# Editing a minibinder against a Rhodoferax nucleotidyltransferase domain

The target is a nucleotidyltransferase domain-containing protein from Rhodoferax sp., or possibly one domain of that protein.

Target sequence: MRGLLSSYPQIRLAKVYGSRAKGNYREGSDIDIALDAPDMTFDAYLKLCGELDDLLLPWDIDLTLLSHIDTPDLLEHIERVGQMLWQKPL

The site includes a helical stretch from Phe42 to Asp54, strands carrying Asp30, Asp32 and Asp62, and the region from His68 to Leu74. The 87-residue minibinder meets it with its second and third helices.

Starting binder: QKKLSKKHREKFEKLRKEAEAKADKLEKVKGKEEIKEISKEILDILREMNEIILKYSSDPEEAREYFKIIRKIYIRMRRIIRRKKNQ

Nothing here is measured in a lab: every structure and outcome comes from computational prediction. Each trial makes one edit to the baseline, the best design so far.

## Lysine in place of Ala63

Does predicted binding get better or worse with this edit? Better, most likely.

Ala63, on the binder's third helix, has no steady contact with the target. Lysine reaches across to hydrogen-bond with the backbone of target His68 and form a salt bridge with Asp70. These additions apparently outweigh the contacts that binder Lys68 and Arg82 lose. Lys63 joins the baseline.

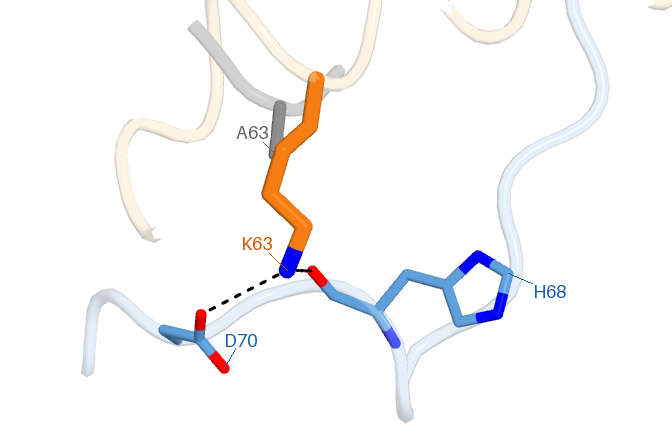
Lysine (orange) in place of Ala63 (gray), with target His68 and Asp70 (blue). Throughout, dashed lines are the polar contacts of just the one model drawn; the text goes by what most predictions agree on, which may be fewer bonds.

## Phenylalanine in place of Leu54

True or false: this edit would cost the binder some binding. True, the prediction shows a loss.

Leu54, on the binder's second helix, rests against target His68. Phenylalanine makes no lasting contact, perhaps because its rigid ring cannot settle where leucine does. Leu54 stays.

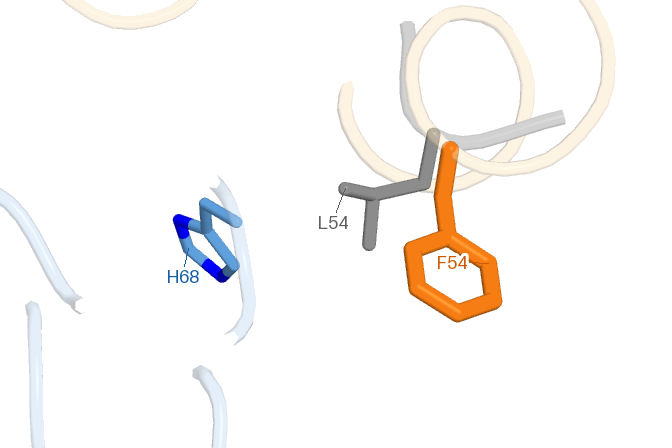
Phenylalanine in place of Leu54, with target His68.

## Histidine in place of Arg78

If the binder carries this edit, does binding get stronger? Yes, it is predicted to strengthen.

On the third helix, Arg78 lies against target Gly50, hydrogen-bonds to its backbone and pairs with Asp54. Histidine keeps both Gly50 contacts and trades the salt bridge for packing and a hydrogen bond with Asp54. A compact polar ring may fit well beside glycine, which has no side chain. Binder Arg82 also regains its bridge to target Asp53. His78 is carried forward.

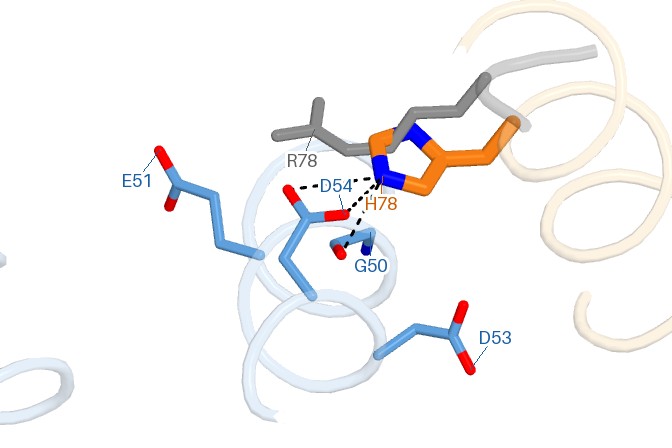
Histidine in place of Arg78, with target Gly50, Glu51, Asp53 and Asp54.

## Phenylalanine in place of Asn50

Is this edit beneficial, detrimental or neutral? Neutral, by prediction.

Asn50, on the binder's second helix, touches target Phe42. Phenylalanine touches both Phe42 and His68, yet the extra contact brings no clear gain. The baseline keeps Asn50.

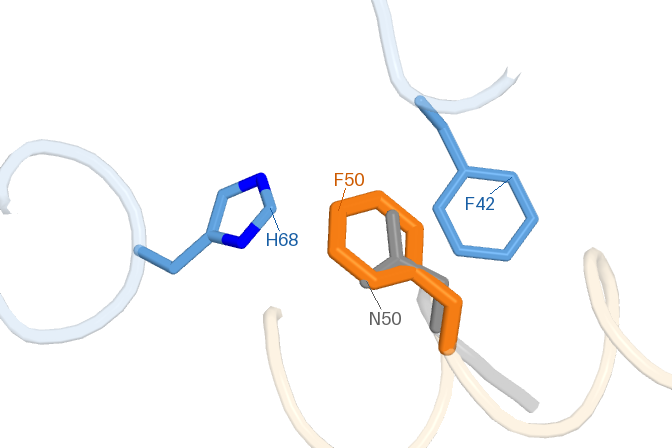
Phenylalanine in place of Asn50, with target Phe42 and His68.

## Arginine in place of Ile75

Is this edit likely to make the binder stickier? No, it is predicted to be far less sticky.

Ile75, on the third helix, nestles against target Cys49 and Asp53. Arginine gains a salt bridge with Asp53 but leaves Cys49, while binder Leu46 and Ile70 lose touch with target Phe42. A long, charged side chain seems to disturb the fit here. Ile75 stays.

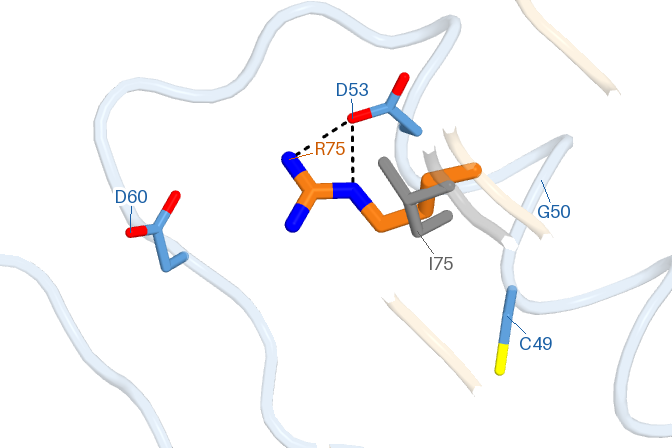
Arginine in place of Ile75, with target Cys49, Gly50, Asp53 and Asp60.

## Arginine in place of Lys63

Does binding get worse or better with this variant? Most likely neither, according to the model.

Arginine keeps lysine's hydrogen bond to the backbone of target His68 but drops the salt bridge with Asp70. This suggests that the backbone bond is the more useful of the two. The baseline retains Lys63.

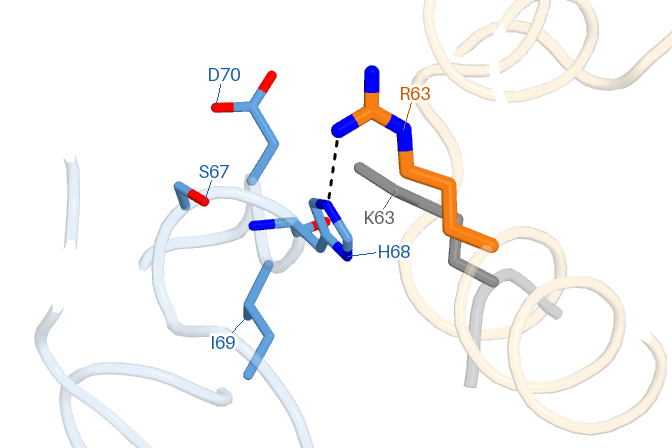
Arginine in place of Lys63, with target Ser67, His68, Ile69 and Asp70.

## Phenylalanine in place of Ile75

True or false: this edit would weaken binding. True, computed binding falls.

Phenylalanine touches target Cys49 and Asp53, as isoleucine does, and adds Gly50. However, binder Leu46 and Arg47 come away from target Phe42, and binder Phe67 from target His68. The bulky ring may shift how the helices sit. The edit is dropped.

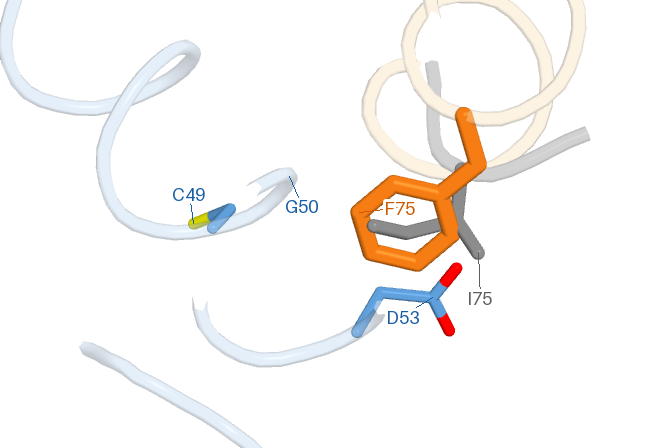
Phenylalanine in place of Ile75, with target Cys49, Gly50 and Asp53.

## Lysine in place of His78

Would the binder hold the target more strongly with this edit? No, its predicted hold weakens instead.

Histidine's packing and hydrogen bonds with target Gly50 and Asp54 vanish, and lysine finds no steady partner. Both histidine and the original arginine have flat groups that can donate hydrogen bonds, which may matter more here than positive charge. His78 remains.

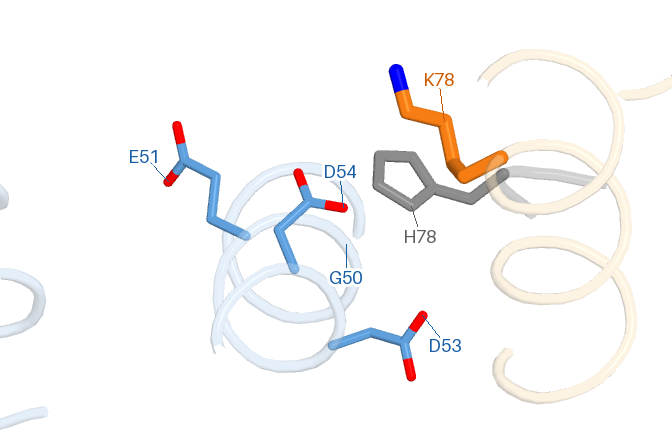
Lysine in place of His78, with target Gly50, Glu51, Asp53 and Asp54.

## Alanine in place of Ile75

Which label fits this edit: beneficial, detrimental or neutral? Strongly detrimental, in the prediction.

Alanine loses target Cys49 and only grazes Asp53, probably leaving a gap. With arginine and phenylalanine also faring worse, the position appears to prefer a medium-sized nonpolar side chain. The baseline keeps Ile75.

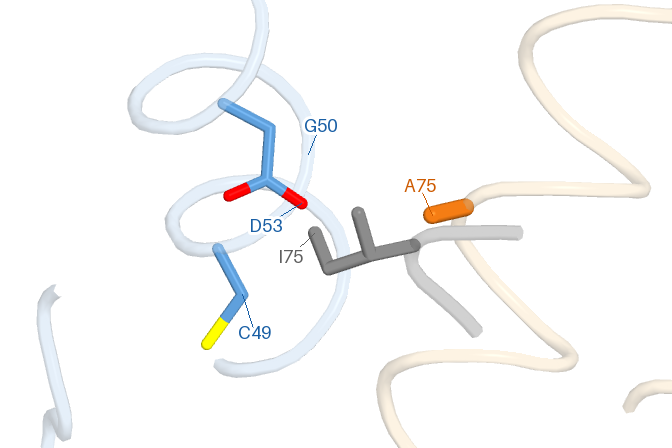
Alanine in place of Ile75, with target Cys49, Gly50 and Asp53.

## Leucine in place of Phe67

Should this edit make the binder stickier? No, predicted binding is essentially unchanged.

Phe67, on the binder's third helix, leans on target His68, whereas leucine leans on Tyr45. One packing contact may simply stand in for the other. The edit is not kept.

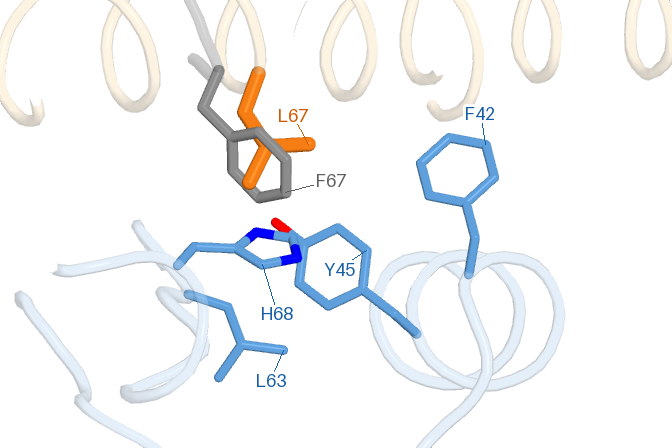
Leucine in place of Phe67, with target Phe42, Tyr45, Leu63 and His68.

## Glycine in place of Phe67

Is binding better or worse with glycine here? Most likely neither, as modelled.

Glycine gives up the contact with target His68 and makes no steady replacement. Packing at this position therefore seems dispensable, although glycine generally makes helices less stable. Phe67 stays.

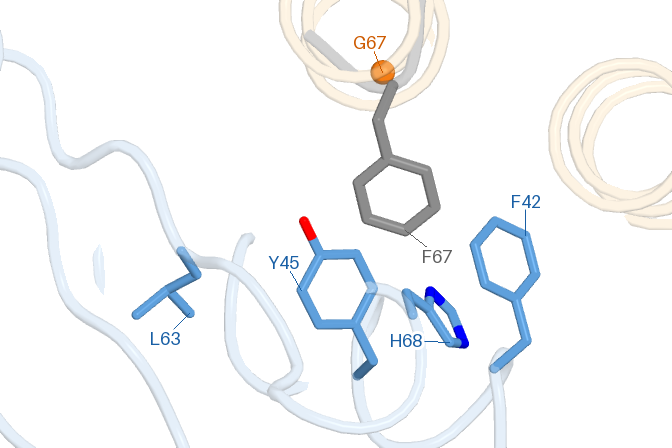
Glycine in place of Phe67, with target Phe42, Tyr45, Leu63 and His68.

## Tyrosine in place of Arg82

True or false: the binder would lose binding with this edit. True, and the predicted loss is large.

Arg82, near the end of the third helix, forms salt bridges with target Asp53 and Asp54. Uncharged tyrosine holds on to neither, which probably removes an anchor at this acidic end of the site. Arg82 is retained.

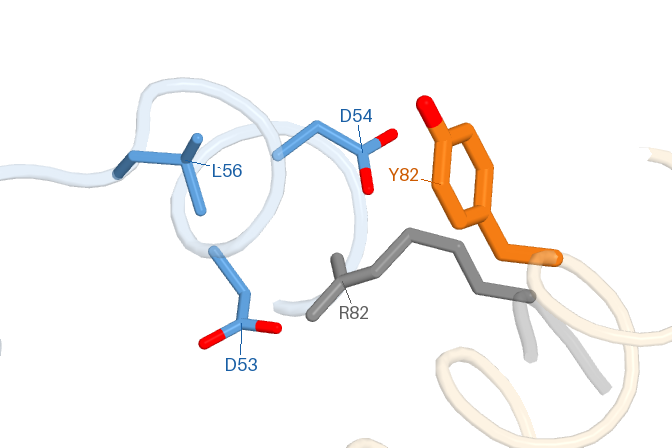
Tyrosine in place of Arg82, with target Asp53, Asp54 and Leu56.

## Valine in place of Arg47

With this edit, would binding get stronger? No, it is expected to weaken.

Arg47, on the binder's second helix, lies against target Phe42 and pairs its charge with Asp43. Valine only brushes them, and seems to lack both the reach and the charge for this double role. Arg47 stays.

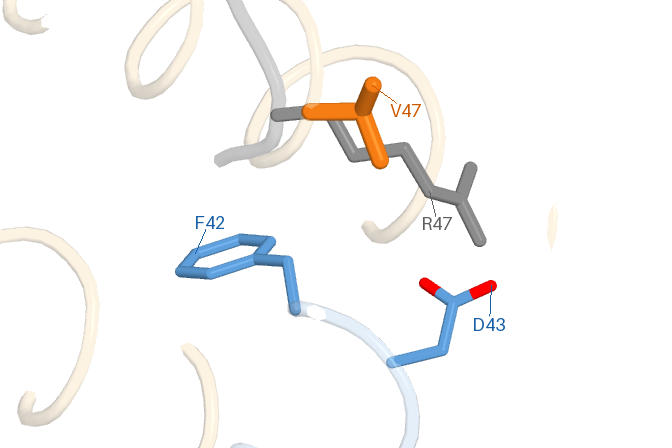
Valine in place of Arg47, with target Phe42 and Asp43.

## Aspartate in place of Pro60

Would you call this edit beneficial, detrimental or neutral? The prediction says beneficial.

Pro60, near the start of the binder's third helix, touches only target Thr71. Aspartate hydrogen-bonds to the backbone of target Asp70 and Thr71 and to the Thr71 side chain, while fitting against Ile69, Asp70 and Leu74. Carboxylates are good hydrogen-bond acceptors, and these bonds apparently outweigh repulsion from nearby Asp70. Binder Ser58 also comes to touch Asp70. Asp60 enters the baseline.

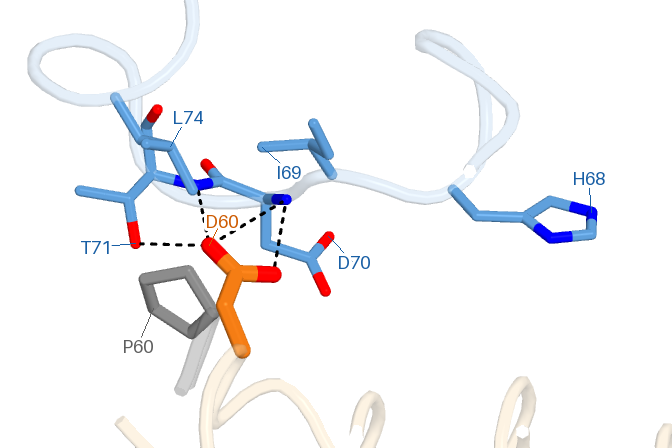
Aspartate in place of Pro60, with target His68, Ile69, Asp70, Thr71 and Leu74.

## Lysine in place of Arg64

Is a stickier binder likely with this edit? No, modelled binding stays about the same.

Arg64, on the third helix, forms salt bridges with target Asp32 and Asp62. Lysine keeps the Asp32 bridge and still rests against Asp62, which seems to be enough. The baseline keeps Arg64.

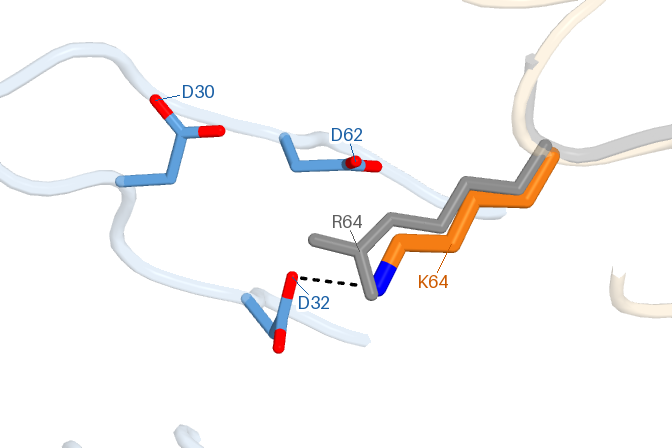
Lysine in place of Arg64, with target Asp30, Asp32 and Asp62.

## Arginine in place of Lys68

Does this variant bind better or worse? Most likely neither, the model suggests.

Lys68, on the binder's third helix, pairs with target Asp30, while arginine pairs with Asp62. This acidic cluster appears to accept either partner. Lys68 stays.

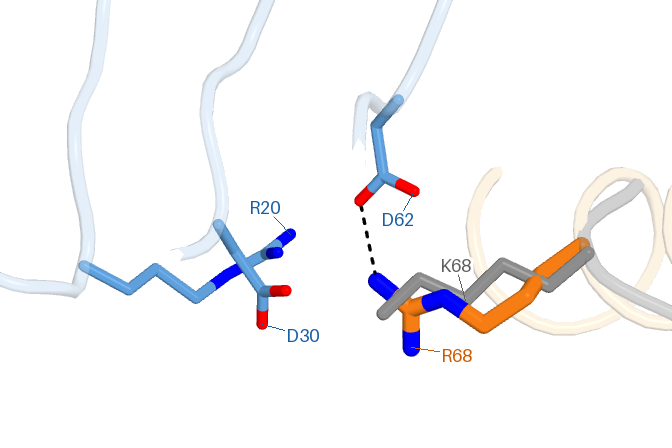
Arginine in place of Lys68, with target Arg20, Asp30 and Asp62.

## The best design

The best design carries aspartate in place of Pro60, lysine in place of Ala63 and histidine in place of Arg78. It is predicted to bind far better than the starting design, with a confidently modelled interface.

Final binder: QKKLSKKHREKFEKLRKEAEAKADKLEKVKGKEEIKEISKEILDILREMNEIILKYSSDDEEKREYFKIIRKIYIRMHRIIRRKKNQ

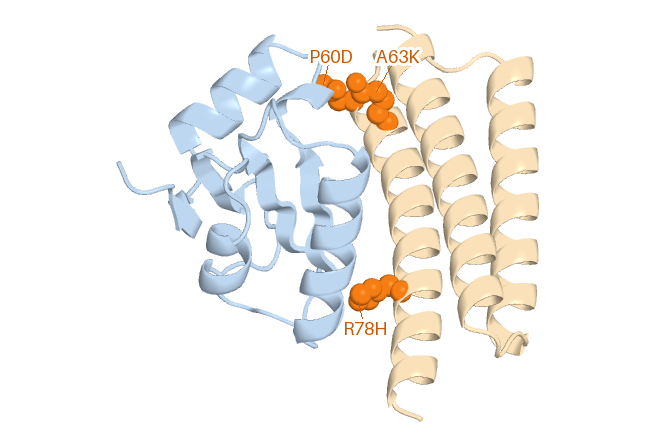
The whole final complex, with the target pale blue, the binder pale orange and the side chains that differ from the start as orange spheres.

## What this target wants from a binder

The predictions favor hydrogen bonds to the target's backbone: from binder Asp60 to the Asp70–Thr71 loop, from lysine or arginine at binder position 63 to His68, and from binder His78 to Gly50.

They also favor arginine at binder position 47, facing target Phe42 and Asp43, and at position 82, facing Asp53 and Asp54. Either lysine or arginine serves at binder positions 64 and 68, opposite the acidic strands. Binder Arg71 and Arg79 form salt bridges too, but remain untested.

For packing, the predictions favor isoleucine at binder position 75, beside target Cys49 and Asp53, and leucine at 54, against target His68. Binder positions 50 and 67 tolerate the changes tried.

They argue against phenylalanine at binder positions 54 and 75, alanine at 75, valine at 47 and tyrosine at 82. Even on this acidic surface, positive charge is not enough: arginine at 75 and lysine at 78 both weaken predicted binding.